Scientist: A phenylalanine on one of the target's helices is ringed by binder side chains. The target is the clindamycin resistance transfer factor BtgA from Bacteroidales, and the design is a minibinder of two helices.

Target sequence: MQNNSRKTIFTTISIDKETALLVDKICKRYSLKKSEVVKLAFRYLYKAHINPADAPESVKSELSKINKRQDDIIRFIRHYEEEKLNSMIRTSHAITVRFEKVVIELYNLVSSEISSSRDLQSNVLKKVSEKFNEHADVINNHAKQINSLSQTQQRNTKKLLKLISLYSELATVE

Starting binder: GLEDYLKALKDSPKFYREAAKAFDKAIKTGSLEEQKKLLKEALKLHRERSKAVAKAGKEFAKENRKKTEKLIKKLKKARKKS

Predicted complex (target, then binder):
């Protein structure tokens, strides 16, 4: 028969009177022994990866803070998508329509002013060429802006996914 | 999605620059009828290009919206477990 002294090694810690009163209150509240309350409390801190020096007020309070941050990020992502990404797409379409209107007006001028001098025809076609090159530049710049805006949204999405994972960990502890 | 939209955007500038080069040549040597025909063809290709870019932009915006809704569903599911 193996004796219990090999299984159980007791050590001591000194606690102040105020801490001892809190232990007593918790023991009374939940009908638990002091040793069990201490054991369970430290197992909880270890399992939840809680630093007691930085310990949260409560799990409910921490879940509420995470919920608020998640909601703030969702509002930001929706706002960013609508005000930056979708607005840029719509602005690009408006610029494309305006470009087409200008070119059509120049085409009509060439068609209706056929008896005009060679210099006038040359100047109008030169302006058409300039508008085509300008539109190429606008499209290149738009592509750069869409890429940059999309990268920002991807970073914010990663932040939200991390907070959802953290929420799940805290919710399962309780 | 984003790749398709960026490809549509990045493929477009060469068309407009090539059209501009054709106009520059036509200034010196093209008849009025050749210049008008060139403008008509460039406008037709512009409309085709514009439609392709608009379609890709709409699909990109639609996909972004779907991704955001999936994230909201994941959040709602995680909150229900608590």
């Amino acid at each position: 028969m193996q004796n219990n002294s090999r299984k159980t090694i007791f050590t001591t810690i000194s606690i102040d009177k105020e801490t001892a009163l809190l232990v007593d209150k918790i023991c009374k509240r939940y009908s638990l022994k002091k040793s069990e309350v201490v054991k369970l409390a430290f197992r909880y801190l270890y399992k939840a990866h809680i630093n007691p020096a930085d310990a949260p007020e409560s799990v409910k309070s921490e879940l509420s803070k995470i919920n608020k941050r998640q909601d703030d990020i969702i509002r930001f992502i929706r706002h960013y998508e609508e005000e930056k990404l979708n607005s840029m797409i719509r602005t690009s379409h408006a610029i494309t329509v305006r470009f087409e209107k200008v070119v059509i007006e120049l085409y009509n001028l060439v068609s209706s002013e056929i008896s005009s001098s060679r210099d006038l025809q040359s100047n109008v076609l030169k302006k058409v060429s300039e508008k085509f090159n300008e539109h190429a530049d606008v499209i290149n710049n738009h592509a750069k802006q869409i890429n940059s805006l999309s990268q920002t949204q991807q970073r914010n999405t990663k932040k939200l996914l991390k907070l959802i994972s953290l929420y799940s960990e805290l919710a399962t502890v309780e | 999605g984003l790749e398709d939209y960026l490809k549509a955007l990045k493929d477009s500038p060469k068309f407009y620059r090539e059209a501009a080069k054709a106009f520059d040549k036509a200034i010196k040597t093209g008849s009025l009828e050749e210049q008008k025909k060139l403008l008509k063809e460039a406008l037709k290709l512009h409309r085709e290009r514009s439609k392709a870019v608009a379609k890709a932009g709409k699909e990109f915006a639609k996909e972004n919206r779907k991704k955001t809704e999936k994230l909201i569903k994941k959040l709602k599911k995680a909150r229900k477990k608590s």

How is that ring held?

Colleague: It is target F132, surrounded by binder F15, Y16, A19, F23 and A42. All structures and binding outcomes here are predicted by computation, not measured.

Scientist: Start with the binder edits L to A at position 9, H to L at 46 and R to Y at 65.

Colleague: Predicted binding is far weaker. L9 lay against target I139, H142 and A143, H46 against F99 and E100, and R65 made a backbone hydrogen bond with E81. The mutant has no reliable placement, so blame cannot be divided.

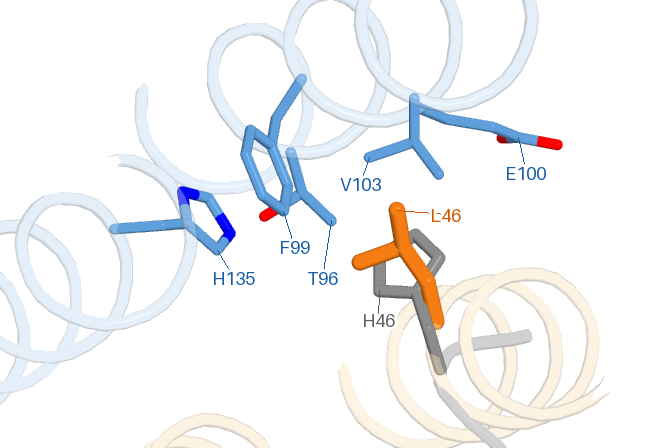
H to L at position 46 near target F99 and E100, with the old side chain gray, the new orange and target residues blue. In every panel, a dashed line is a polar contact in that particular model; the discussion ignores those that don't recur across predictions.

Scientist: What about E to N at position 69?

Colleague: Predicted binding is essentially unchanged. The glutamate's salt bridge to target R78 gives way to a glancing contact, suggesting it contributes little. The parent sequence stays.

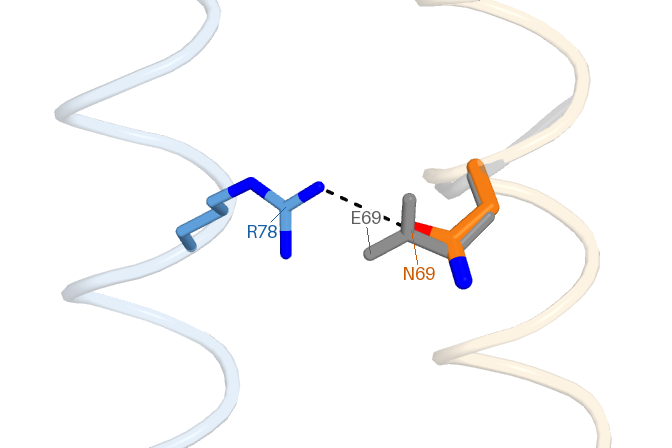
E to N at position 69, beside target R78.

Scientist: Y to R at position 5, G to N at 30 and G to D at 57?

Colleague: Far weaker predicted binding, with no dependable pose. Y5 rested on target I89 and I146 and hydrogen-bonded to H142, while G30 grazed R118 and G57 grazed I89. New charges beside those isoleucines may be costly.

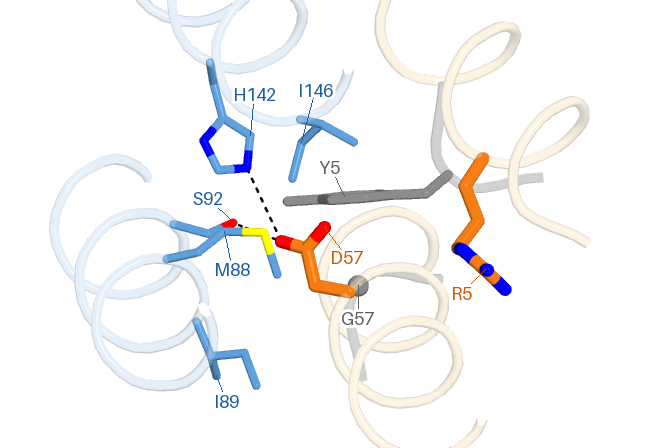
G to D at position 57 and Y to R at 5, near target I89, H142 and I146.

Scientist: And G to L at position 30?

Colleague: Predicted binding is stronger, and this mutant becomes the parent sequence. The loop residue only brushes target R118 either way, and some packing elsewhere is lost, so contacts don't explain the gain.

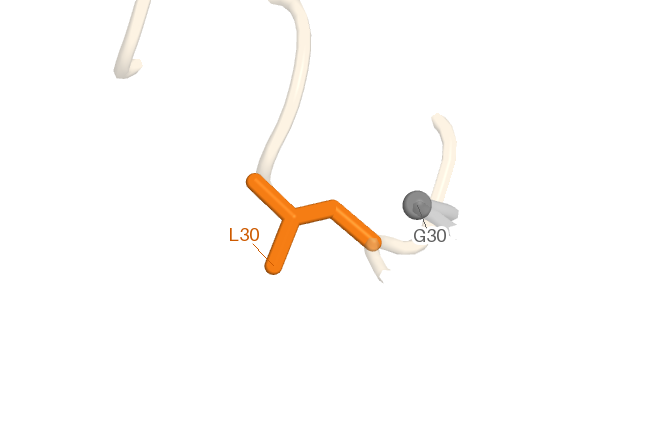
G to L at position 30, with no target residue close enough to draw.

Scientist: L to A at position 9, K to H at 36 and R to Q at 79?

Colleague: That mutant's predicted binding is much weaker, its placement uncertain. L9 touched target H142 and A143, and K36 touched V110 and S111. R79 met N67, Q70 and Y167 and formed a salt bridge with D71, which neutral glutamine cannot do. Any of these edits could matter.

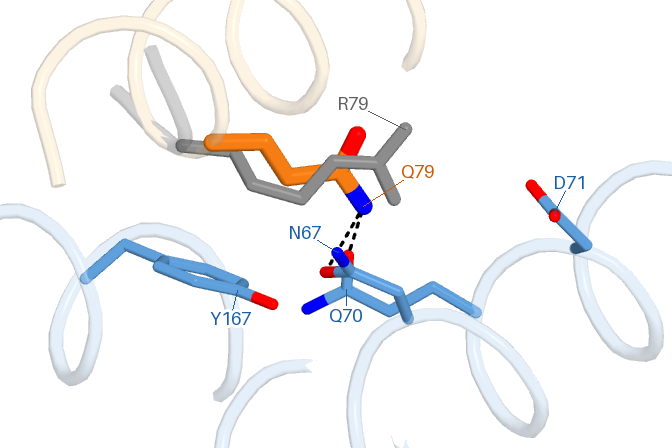
R to Q at position 79, among target N67, Q70, D71 and Y167.

Scientist: F to Y at position 60?

Colleague: Predicted binding weakens. The ring keeps target L85 but loses I89. Binder N64 gains a hydrogen bond to target Q153, while binder H46 loses one to E100. The lost contacts may outweigh the gain in this sequence.

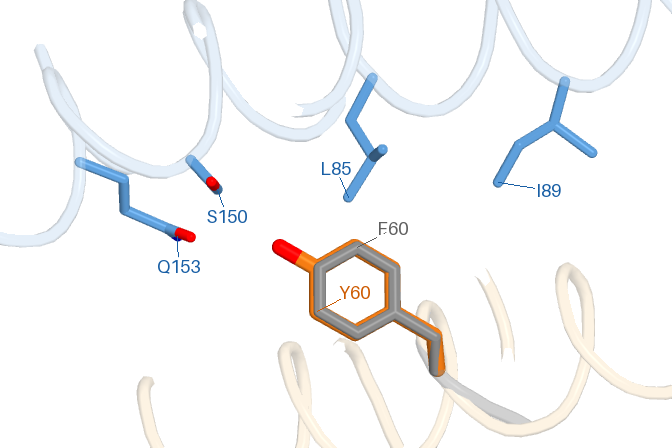
F to Y at position 60, near target L85 and I89.

Scientist: How about Y to L at position 5, A to E at 20 and L to F at 75?

Colleague: Predicted binding is far weaker, and no convincing pose emerges. Y5 covered target I89 and I146, A20 sat against S129, and L75 met L163, I164 and Y167. Larger residues at 20 or 75 might crowd the interface, but neither is tried alone.

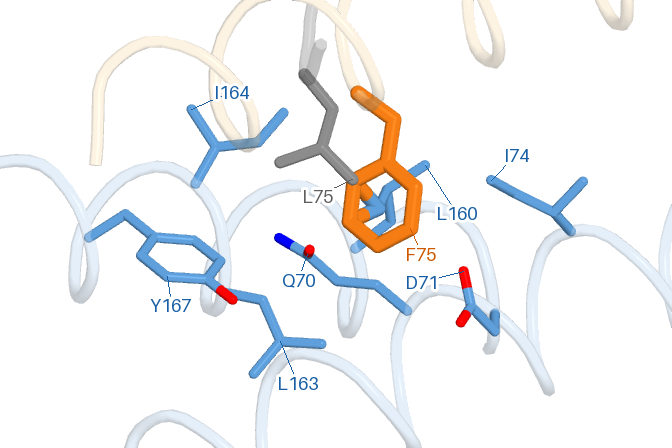
L to F at position 75, near target I74, L163, I164 and Y167.

Scientist: L to W at position 6, F to I at 23 and S to M at 82?

Colleague: Together they give weaker predicted binding. W6 trades target I146 for A143, and M82 reaches L170 as well as Y167. I23 loses target V128, perhaps because it lacks the ring's reach.

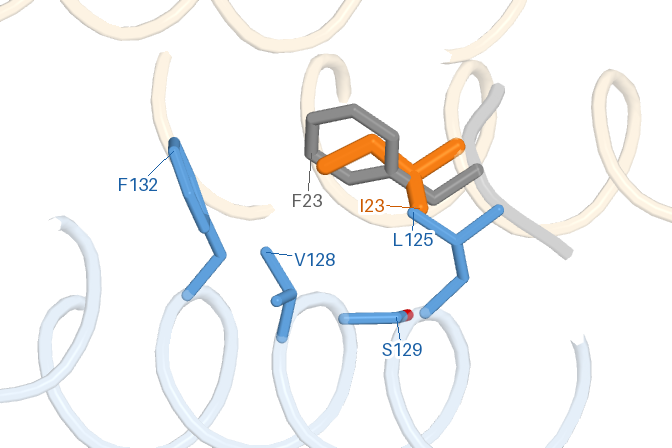
F to I at position 23, facing target L125, V128, S129 and F132.

Scientist: F to A at position 23, I to M at 72 and R to Y at 79?

Colleague: Much weaker predicted binding, without a trustworthy pose. F23 spanned target L125, V128, S129 and F132, I72 met I74 and R78, and R79 paired with D71. Removing both a large hydrophobic ring and a charge partner plausibly hurts.

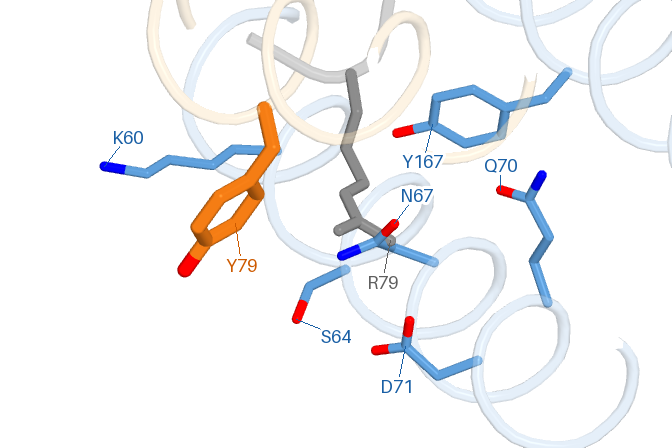
R to Y at position 79, near target N67, Q70, D71 and Y167.

Scientist: What does Y to F at position 5 do?

Colleague: It makes predicted binding weaker, although the ring still meets target I89 and I146. The missing hydroxyl may matter: tyrosine hydrogen-bonds to target H142 in the starting design, though not steadily in this parent sequence.

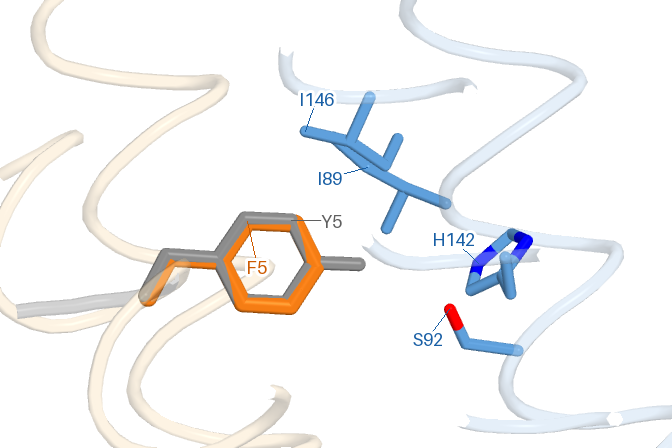
Y to F at position 5, beside target I89, H142 and I146.

Scientist: T to A at position 68?

Colleague: Predicted binding is far weaker. Threonine hydrogen-bonded to target E81, whereas alanine merely skims I77. Distant contacts also slip, including binder F23 against target L125 and S129, so this small polar residue may help align the whole binder.

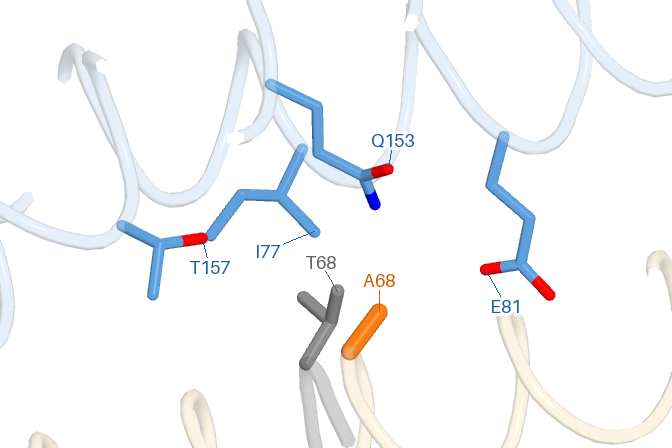
T to A at position 68, near target I77, E81 and Q153.

Scientist: A to Q at position 20, K to F at 36 and S to Y at 50?

Colleague: The mutant lands at far weaker predicted binding, with its position unresolved. A20 fitted against target S129, K36 lay on V110 and S111, and S50 hardly reached T96. Each edit adds bulk, so crowding is possible.

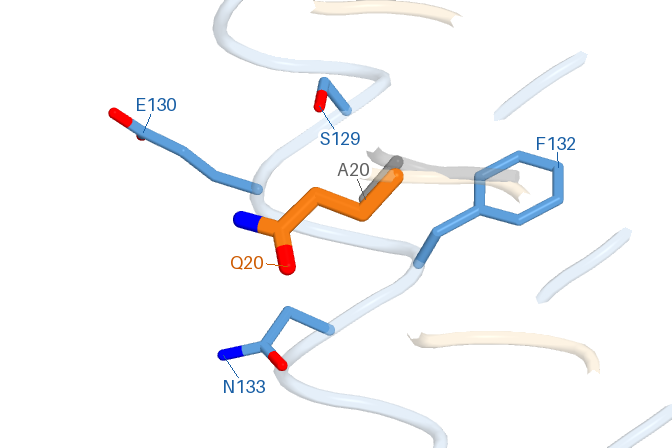
A to Q at position 20, near target S129, F132 and N133.

Scientist: P to V at position 13, A to S at 54 and F to Y at 60?

Colleague: Predicted binding is stronger, and all three edits enter the parent sequence. V13 keeps target I139 and N140 but loses A136, position 54 has no steady contact, and Y60 again loses I89. Binder Y5 regains its hydrogen bond to target H142. Replacing proline may steady the helix. Since Y60 was unfavorable alone, the other edits probably compensate or alter its setting.

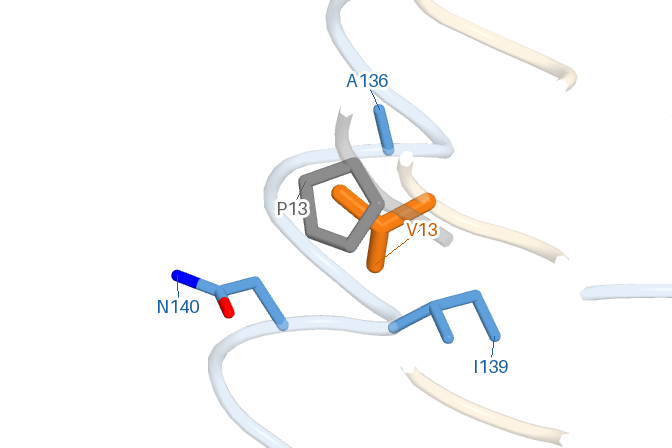
P to V at position 13, beside target A136, I139 and N140.

Scientist: D to E at position 4?

Colleague: No real change in predicted binding, so it is not kept. Neither acidic side chain holds a steady contact with the target.

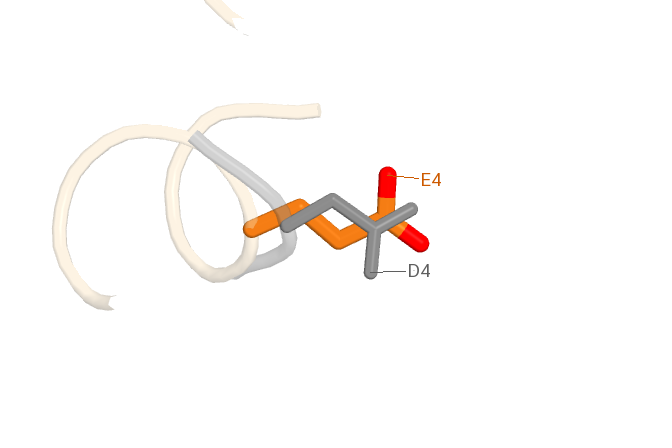
D to E at position 4, with no target residue near enough to draw.

Scientist: T to N at position 68?

Colleague: Weaker predicted binding. In this parent sequence, threonine hydrogen-bonds to target R78 and E82, while asparagine only grazes E81, E82 and Q153. Taken with the alanine mutant, this suggests threonine's shape and hydroxyl matter beyond simple polarity.

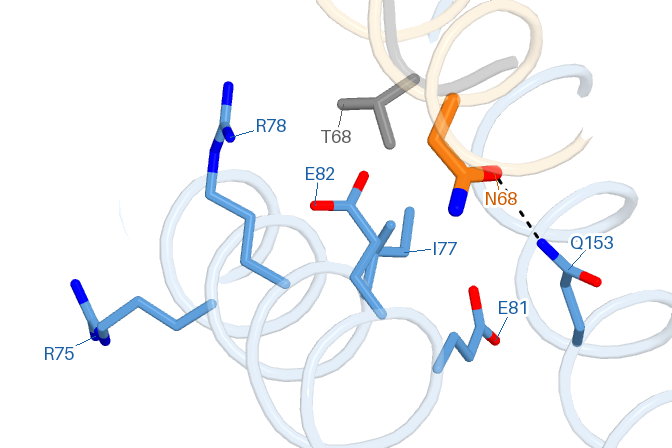
T to N at position 68, near target R78, E81, E82 and Q153.

Scientist: I to V at position 27?

Colleague: Predicted binding becomes weaker. Valine retains target S122 and L125 but loses K126, so isoleucine's extra carbon seems to supply useful reach.

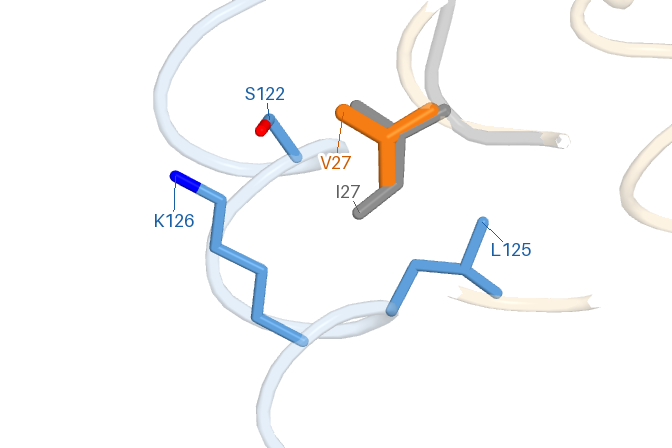
I to V at position 27, facing target S122, L125 and K126.

Scientist: T to N at position 29, S to M at 50 and R to K at 65?

Colleague: Predicted binding is stronger, and the edits are kept. Serine scarcely reached target T96, but methionine's long, flexible chain settles against H93 and T96. Position 29 has no steady contact, and K65 only brushes target E81, where arginine lay against E82. The methionine packing is a plausible cause, though no mutant isolates it.

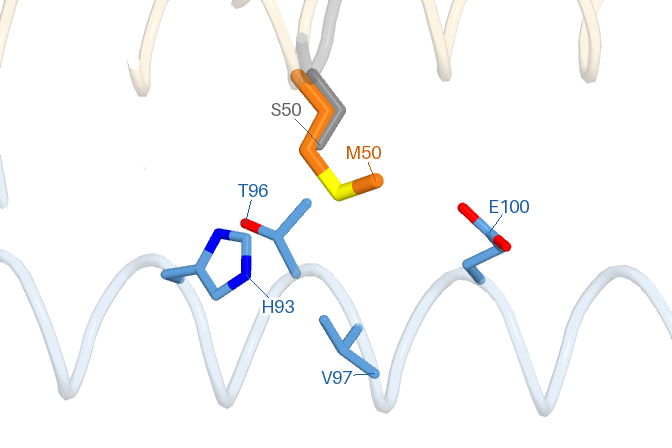
S to M at position 50, near target H93, T96, V97 and E100.

Scientist: Which design comes out best overall?

Colleague: That one, with far stronger predicted binding than the start and a confidently modelled interface. It carries V13, N29, L30, M50, S54, Y60 and K65.

Final binder: GLEDYLKALKDSVKFYREAAKAFDKAIKNLSLEEQKKLLKEALKLHRERMKAVSKAGKEYAKENKKKTEKLIKKLKKARKKS

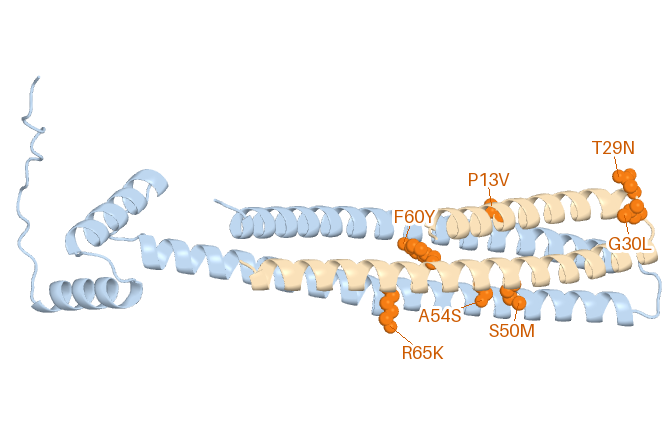
The final complex, with the target pale blue, the binder pale orange and side chains that differ from the start as orange spheres.

Scientist: So what does this target want from a binder?

Colleague: The predictions favor a long hydrophobic face with well-placed polar residues. The clearest preferences are binder tyrosine at 5 by target I89, H142 and I146, isoleucine at 27 by L125 and K126, and threonine at 68, whose hydrogen-bond partner varies and is finally Q153. Leucine at loop position 30 also helps, for unclear reasons.

Less directly, they favor binder aromatics at 15, 16 and 23 around target F132, leucines at 9 and 75 on hydrophobic patches, a small residue at 20 against S129, methionine at 50 by H93 and T96, and arginine at 79 opposite D71. Those rest on contacts or combined edits. The predictions argue against trimming binder side chains at 5, 27 or 68, or assuming a similar residue will serve there.